The target is a FeoA family protein from Croceitalea, or possibly one domain of it. The site is a short helix with both greasy and charged side chains, plus the neighboring loops and strands, and the binder is an antibody Fv.

Target sequence: MATVAELKKGQKGIIKEFSDAFLPIKLLELGCLPGNMVELVQVAPLKDPIYINVNGSHISIRRSVAAQIELDIIEDTPVL

Starting heavy and light chains: VH: EVQLVESGGGLVQPGGSLRLSCAASGFTLSHSLNHWVRQATGKGLEWVSGILGRSLKLYPDSVKGRFTISRENAKNSLYLQMNSLRAGDTAVYYCAREDLSRPGSSGGMDVWGQGTTVTVSS VL: DIQMTQSPSTLSASVGDRVTITCRASQSVETFFAWYQQKPGKAPKLLIYKASSLQSGVPSRFSGSGSGTEFTLTISSLQPDDFATYYCKQYDDTITFGQGTKVEIK

The predicted pose of the binder on its target:
């Protein structure tokens, strides 16, 4: 099971579901919903928070919050 | 027409249980963030619970462990199971929708029911 | 929890007045902030979301401003229909409402 916390810089995933842990309401309003794409844009110098692009919105979140967002990582394999 | 209708309120003794229902029409509950909000007579609004999908259920500390939100997709209905009721739970209970289908076009509870009254009294 | 404190608790104004209501959050909520109107015996109605965005169908005399910890609802020219109680709401983390501001028309 992969979460947003396992993304590498520039990597994308499609949100699948949420764990039963607490999730800030603002993330849902910004489009952090099943079926939407998330990209890891940048990691802060101290490795927390992380900066994500969700549905066109850029926001910083802590890694502990990122771990609550389950996703399917989009494969990075080139298509020939 | 988009509409929410609450039911199931009534008089209950402290320590008792009650289940509230909210029937939705004109939209699909499973595609939105749905809430319960309560208001004691002459008091302000208090958020009580939220649900998105099957697995994300949110509660403030004041009701966590006593209240359970749920949704039944086949009936397009939202529920609030309230256990271990206290006098402080006496209020009008509203269900409300937060539409998340259009990014940037909403950020709040845009559809509300008329409310159902819960009275916890000996 | 993030506490939301509204001021004033009650205000009286005449039709045509410019009215301002303020709301302070106990910590920054950025712009994850909304205003609601509630008339006696009715459910609340969303007025402003994202601190300053006007909800569809709400008259343009209503406006919201602020970010972080301090927010303002302004009614540019008070109308008889604006007699109501106004609630602020933060939705940064959980959801918390202010205690309300009752606007009375003289």
């Amino acid at each position: 099971m992969a979460t947003v916390a396992e993304l590498k810089k520039g990597q994308k995933g499609i949100i699948k579901e949420f764990s039963d842990a607490f999730l800030p309401i603002k993330l849902l309003e910004l489009g952090c919903l099943p079926g939407n794409m998330v990209e890891l844009v940048q990691v802060a110098p101290l490795k927390d928070p992380i900066y994500i692009n969700v549905n066109g919105s850029h926001i910083s979140i802590r890694r502990s919050v990122a771990a609550q967002i389950e996703l399917d990582i989009i494969e990075d394999t080139p298509v020939l | 027409e988009v509409q929410l209708v609450e039911s199931g309120g009534g008089l209950v003794q402290p320590g008792g249980s009650l289940r509230l229902s909210c029937a939705a029409s004109g939209f699909t509950l499973s595609h939105s963030l749905n809430h319960w909000v309560r208001q004691a007579t002459g008091k302000g609004l208090e958020w009580v619970s939220g649900i998105l999908g099957r697995s994300l259920k949110l509660y403030p500390d004041s009701v966590k462990g006593r209240f359970t939100i749920s949704r039944e997709n086949a009936k397009n209905s939202l529920y609030l199971q309230m256990n271990s009721l206290r006098a402080g739970d006496t209020a009008v209970y509203y269900c409300a929708r937060e539409d998340l289908s259009r990014p940037g076009s909403s950020g709040g509870m845009d559809v509300w029911g008329q409310g159902t009254t819960v009275t916890v009294s000996s | 929890d993030i506490q939301m404190t509204q001021s004033p608790s009650t205000l009286s104004a005449s039709v045509g007045d410019r009215v301002t209501i303020t709301c302070r959050a106990s910590q920054s909520v950025e712009t994850f902030f909304a205003w609601y109107q509630q008339k006696p015996g009715k459910a609340p109605k969303l007025l402003i979301y994202k601190a300053s965005s006007l909800q569809s169908g709400v008259p343009s005399r209503f406006s919201g401003s602020g970010s972080g910890t301090e927010f303002t609802l302004t009614i540019s020219s008070l109308q008889p229909d604006d007699f109501a109680t106004y609630y602020c709401k933060q939705y940064d983390d959980t959801i918390t409402f202010g205690q309300g501001t009752k606007v009375e028309i003289k």

Numbering runs sequentially along each chain, with no antibody scheme. All structures and outcomes here come from comparing computed models, and none is measured. Each round mutates the best design so far, which I'll call the template.

Round 1 makes light D93T and I95L in CDR-L3, and predicted affinity decreases. T93 keeps the backbone hydrogen bond to target I25 but loses the aspartate's packing on target F22. L95 still touches I25, and light D92 gains a backbone bond to target K26. The lost packing or the altered branching at 95 could be responsible.

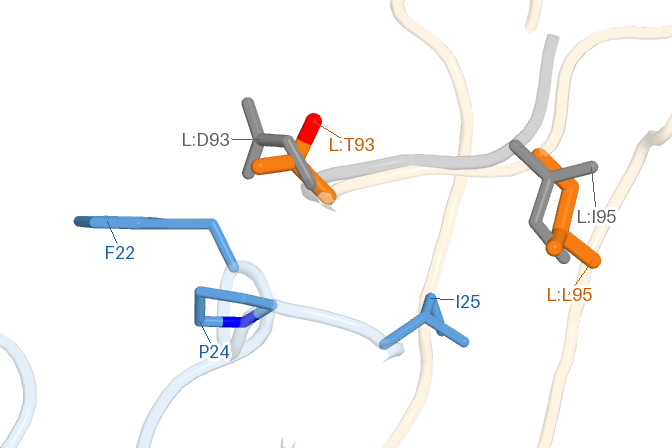
Light D93T and I95L near target F22, P24 and I25, with old side chains gray, new ones orange and target residues blue. Throughout, dashed lines are the polar contacts of just the one model drawn; the text goes by what most predictions agree on, which may be fewer bonds.

Round 2 tries heavy E98V in CDR-H3, which is predicted to destabilize the complex. The glutamate only grazes target E29, and with valine the model finds no reliable pose. You might expect removing an acid near another acid to help, so the contacts don't explain this. Perhaps E98 supports its own loop.

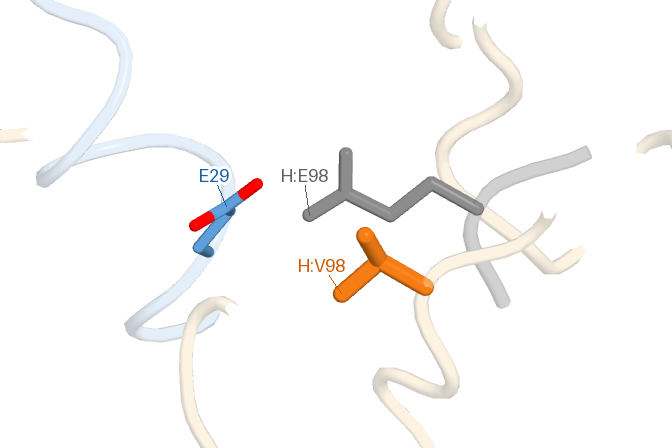
Heavy E98V beside target E29.

Round 3 combines heavy L100N with light E30D, D92N and I95K, and computed binding goes down sharply. In the template, heavy L100 in CDR-H3 covers target L28, E29 and L33, and light I95 sits on target I25. Light D92 forms a salt bridge with target K26, which E30 in CDR-L1 just reaches. No convincing pose remains, plausibly because two greasy contacts turn polar while a charge pair disappears.

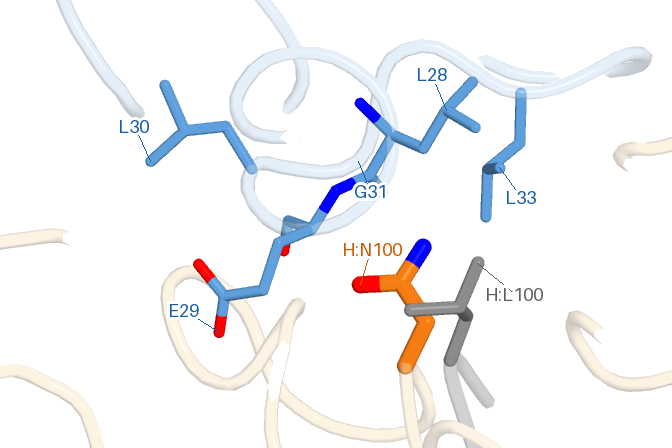
Heavy L100N, overlaid on the template's pose, with target L28, E29 and L33.

With heavy L56D and S106N plus light F32D and D93M, round 4 is far less likely to bind, by the model. Heavy L56 in CDR-H2 normally rests against target F18, L23 and L28, and light F32 in CDR-L1 against K26 and L30. Light D93 contacts target F22 and I25, while heavy S106 hardly meets E29. The variant has no dependable pose. I suspect the new aspartates, since burying a carboxylate against hydrocarbon is costly.

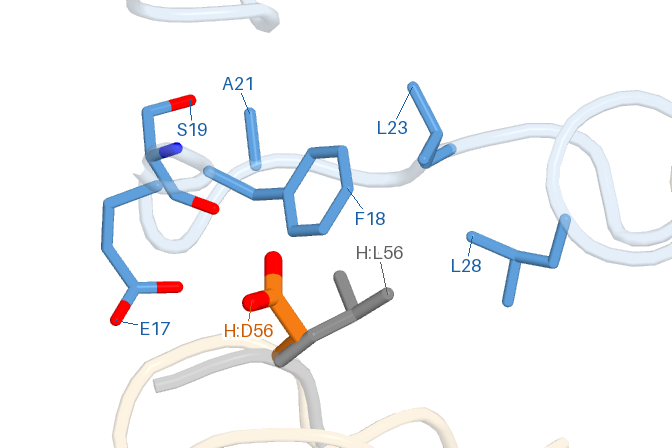
Heavy L56D, overlaid on the template's pose, with target F18, L23 and L28.

Round 5 brings heavy L52D, S106D and G107N with light F32E, and predicted affinity falls steeply. Acids replace heavy L52, which lies on target L28 from CDR-H2, and light F32, which lies on K26 and L30. Heavy 106 and 107 in CDR-H3 skim target E29, so an added acid there may be repelled. The model can't place this variant with confidence, and the starting design is still the template.

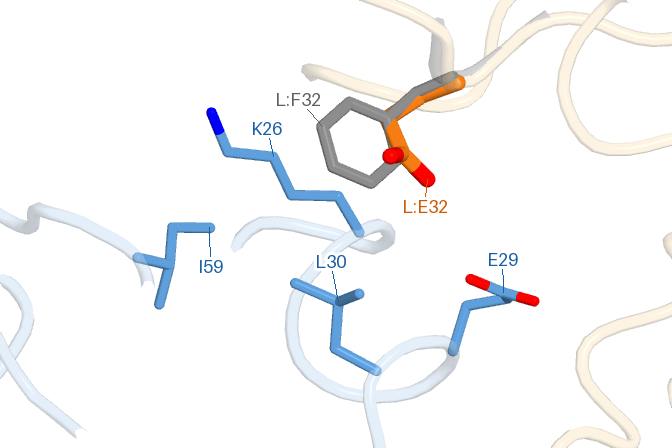
Light F32E, overlaid on the template's pose, with target K26, E29 and L30.

Round 6 pairs heavy S55R in CDR-H2 with light D93T, and predicted affinity increases. The serine hydrogen bonds to target E17 and the F18 backbone. Arginine keeps the F18 bond, meets E17 through packing and a backbone bond, and reaches target E70 for a salt bridge. Light T93 again gives up F22, while light D92 gains backbone bonds to target I25 and K26. A long cation suits this acidic edge, though neither mutation is tested alone. Both go into the template.

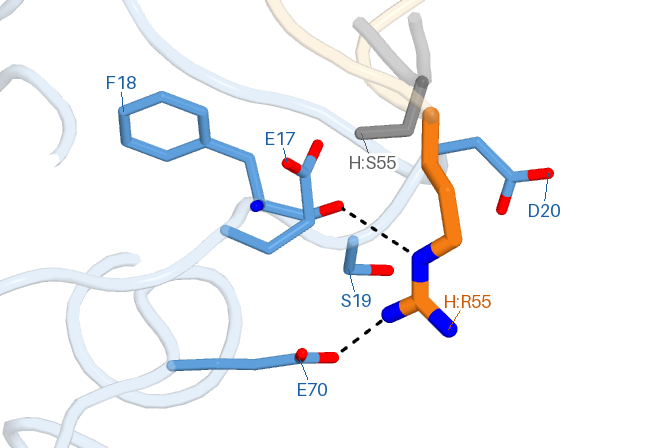
Heavy S55R with target E17, F18 and E70.

In round 7, heavy R55S and L58I together make computed binding go down. Serine holds the target F18 backbone but loses E17 and E70. Nearby in CDR-H2, I58 adds target F22 to the leucine's contact with I25, and light Y91 and T94 pick up I25 and F22 respectively. A decline despite that extra packing suggests the arginine is useful in this template.

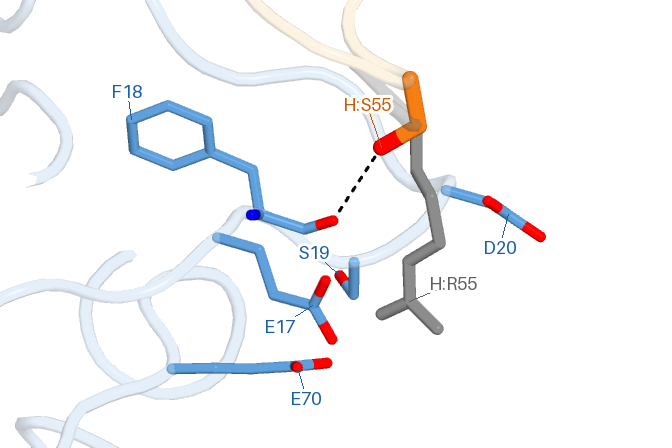
Heavy R55S with target E17, F18 and E70.

Light Y91W and T94D, the CDR-L3 mutations of round 8, are predicted to destabilize the complex severely. Y91 leans on target E29 and bonds backbone to backbone with K26, while T94 brushes I25. With no trustworthy pose to inspect, I can only guess that tryptophan is too bulky or that aspartate dislikes its greasy neighbor.

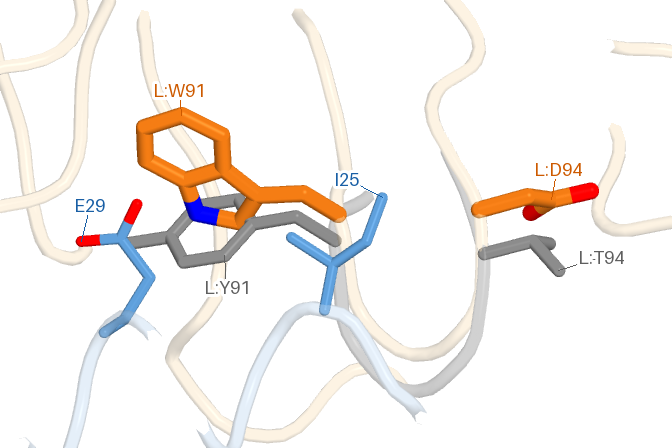
Light Y91W and T94D near target I25 and E29.

Round 9 changes only light I95F, and predicted affinity falls a long way. Isoleucine fits against target I25, whereas phenylalanine leaves the model without a settled pose. Both are hydrophobic, so shape is the likely issue: a rigid ring may not fit where the branched chain does.

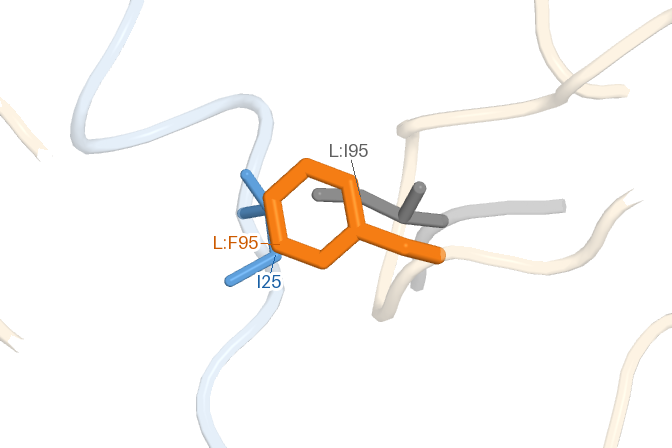
Light I95F next to target I25.

Round 10 makes heavy L33F and light F32L, and the design is much less likely to bind, by the model. Heavy L33 in CDR-H1 touches target L28, and light F32 covers K26 and L30. No credible pose survives the swap. Crowding at the first position or lost coverage at the second could each account for it.

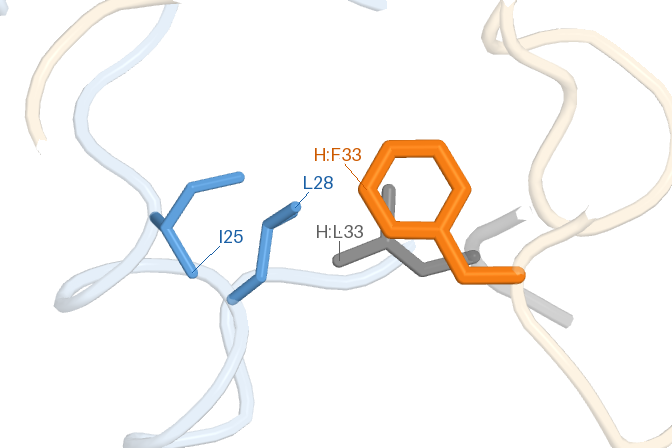
Heavy L33F near target I25 and L28.

Round 11 is light Y91S alone, and computed binding goes up. The backbone bond to target K26 stays, and the ring's packing on E29 gives way to a hydrogen bond from serine. Heavy L58 and light T94 gain target F22, while heavy P103 and G104 let go of G31 and E29. A small hydroxyl seems to suit the glutamate and may let the loops settle differently. S91 is carried forward.

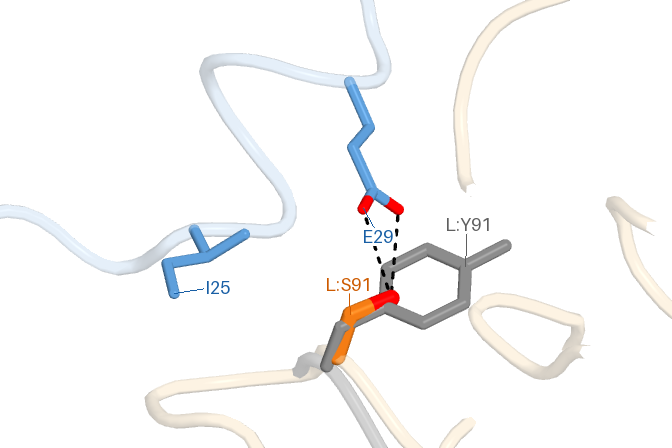
Light Y91S with target I25 and E29.

For heavy R55T with light F32Y in round 12, predicted affinity decreases. Threonine keeps the target F18 backbone bond but lacks the arginine's E70 salt bridge and its current packing on S19 and D20. Tyrosine retains only target K26, dropping E29 and L30. Heavy L58 and light T93 and T94 also come away from target F22. Both mutations shed contacts, so either could be the cause.

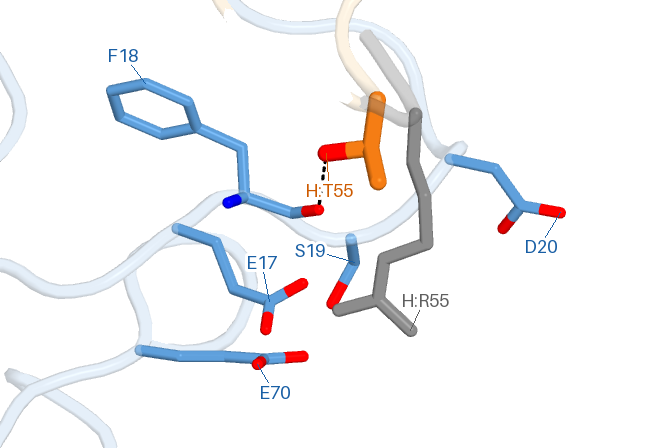
Heavy R55T with target F18, S19, D20 and E70.

Round 13 tests heavy R54K in CDR-H2, and computed binding is essentially unchanged. The arginine has a backbone hydrogen bond to target E17, while lysine only grazes that residue. The charge is conserved and the bond appears to matter little. The template keeps R54.

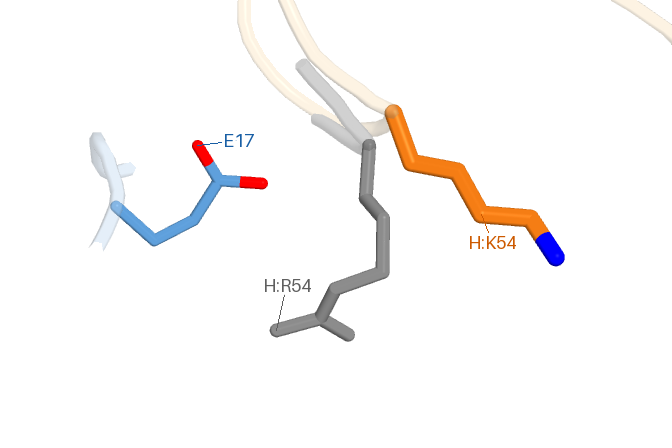
Heavy R54K beside target E17.

Round 14 combines heavy G53A, R54S and G107K with light F32W, and is predicted to destabilize the complex. Heavy 53 and 54 lose touch with target E17, as does 107 with E29. Tryptophan holds target K26 and L30 but not E29. The pose shifts: heavy L33, L52 and L58 gain target E29, L33 and L28 respectively, but L52 leaves F18, and heavy R55 loses both F18 and E70. Added bulk at the glycines or at light 32 may drive the move.

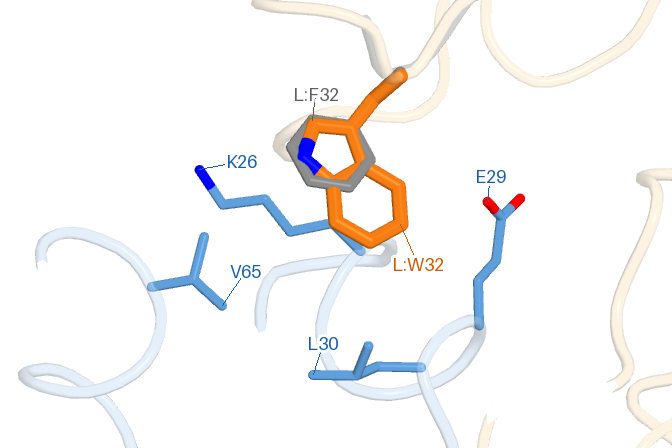
Light F32W with target K26, E29 and L30, the old binder overlaid on the new pose.

Light D92I and T93D in round 15 leave predicted affinity about level. Isoleucine gives up the salt bridge to target K26 but keeps the packing there and the backbone bonds to I25 and K26. D93 holds its backbone bond to I25 while losing F22, and heavy R55 gains packing on target E17. This stretch of CDR-L3 seems to work largely through its backbone, although the relocated acid may compensate. Neither mutation is kept.

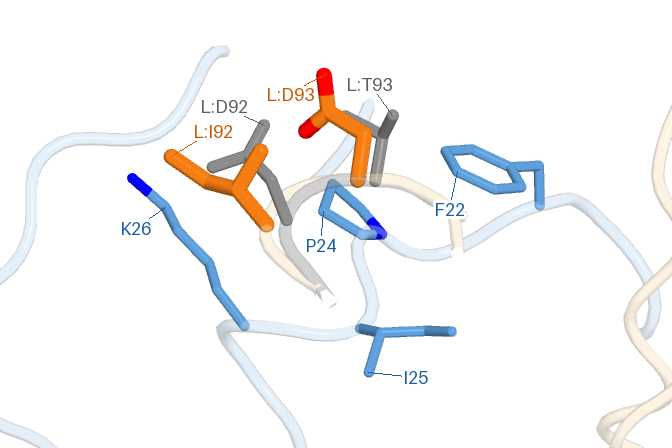
Light D92I and T93D with target F22, I25 and K26.

Round 16 makes heavy L52F, L56F and L58E with light S91T, and predicted affinity falls. Heavy F52 adds target L33, F56 trades F18 for I25, and E58 puts a charge against greasy F22 and I25. Light T91 keeps the hydrogen bond to target E29 and adds packing, but loses the K26 backbone bond. Heavy S106 and light K89 gain polar contacts with E29 as heavy L100 leaves it. Light E30 loses its K26 salt bridge, and light T94 loses F22. The acid at 58 is a reasonable suspect, but it isn't isolated.

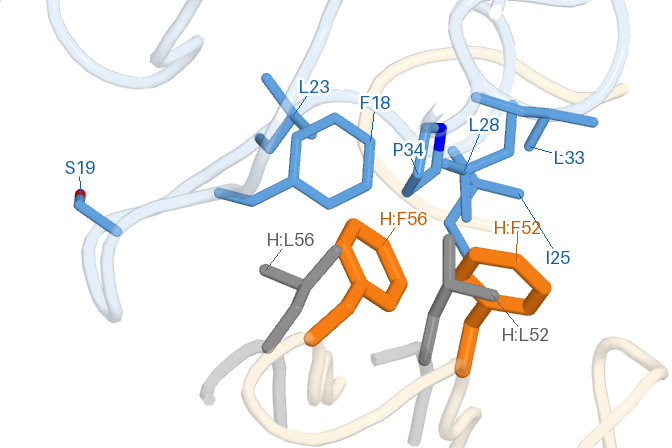
Heavy L52F and L56F with target F18, L23, I25, L28 and L33.

Round 17 introduces heavy L52Y, K57R and L58Y with light D92E, and predicted affinity rises. Heavy Y52 extends from target F18 and L28 onto L33 and P34. Y58 keeps F22 and I25, adds L23, and hydrogen bonds to its backbone. R57, where lysine had no lasting contact, bonds backbone to backbone with target A21, and heavy L56 gains A21 and F22. Light E92 retains its interactions with target K26 but drops the I25 backbone bond. Heavy R55 loses its E70 salt bridge, and heavy L100 comes off E29. Broader coverage of the hydrophobic patch probably outweighs those losses, and all four mutations enter the template.

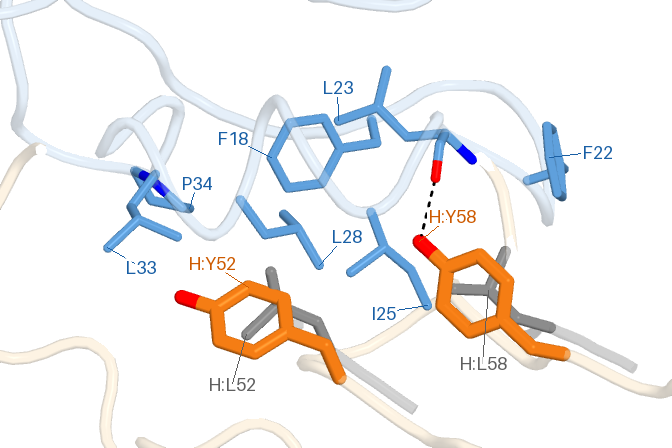
Heavy L52Y and L58Y with target F18, F22, L23, I25, L28, L33 and P34.

Round 18 tries heavy G104E in CDR-H3, with no real change in computed binding. Glycine is marginally in touch with target E29, and glutamate makes no consistent contact, so it presumably faces solvent. Heavy R55, L100 and P103 gain contacts with target S19, E29 and G31 respectively, to no net benefit. G104 stays.

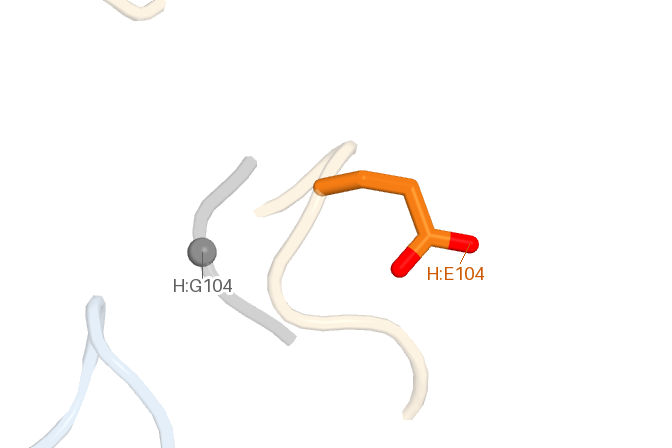
Heavy G104E, with the old binder overlaid on the new pose and no target residue close enough to draw.

The best design is therefore the one from round 17, carrying heavy L52Y, S55R, K57R and L58Y and light Y91S, D92E and D93T. Its predicted affinity is far above the starting design's, and its modelled interface is confident.

Final heavy and light chains: VH: EVQLVESGGGLVQPGGSLRLSCAASGFTLSHSLNHWVRQATGKGLEWVSGIYGRRLRYYPDSVKGRFTISRENAKNSLYLQMNSLRAGDTAVYYCAREDLSRPGSSGGMDVWGQGTTVTVSS VL: DIQMTQSPSTLSASVGDRVTITCRASQSVETFFAWYQQKPGKAPKLLIYKASSLQSGVPSRFSGSGSGTEFTLTISSLQPDDFATYYCKQSETTITFGQGTKVEIK

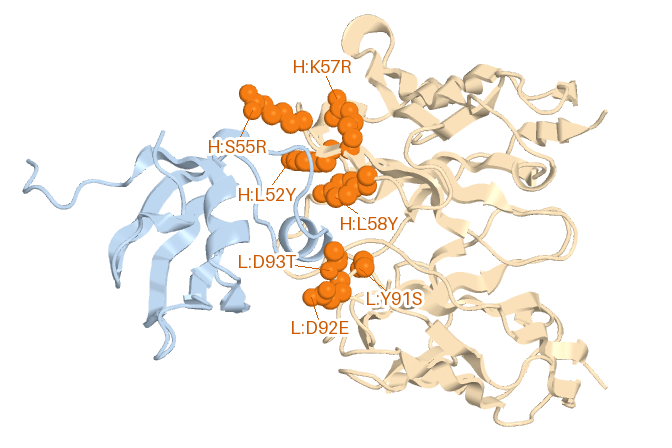
The whole final complex, with the target pale blue, the binder pale orange and side chains that differ from the start as orange spheres.

For this target, the predictions favor broad hydrophobic cover over F18, F22, L23, I25, L28, L33 and P34. Leucines at heavy 33, 56 and 100, tyrosines at heavy 52 and 58, and isoleucine at light 95 provide it. Light F32 covers target K26, L30 and I59, and every variant replacing it fares worse, though always alongside other mutations.

On the polar side, the model prefers a small hydroxyl at light 91 for target E29, and CDR-L3 backbone bonds to I25 and K26. Acids at light 30 and 92 pair with K26, although the one at 92 looks negotiable. Heavy E98 is worth keeping despite the like charge nearby. Arginine at heavy 55 accompanies an early gain, but its salt bridge is absent from the final model.

The predictions argue against charged or polar replacements on the greasy patch, a ring at light 95, and probably extra bulk at light 91 or heavy 33. Only heavy 54, 98 and 104 and light 91 and 95 are tested singly, so treat the other preferences as inferences from combinations.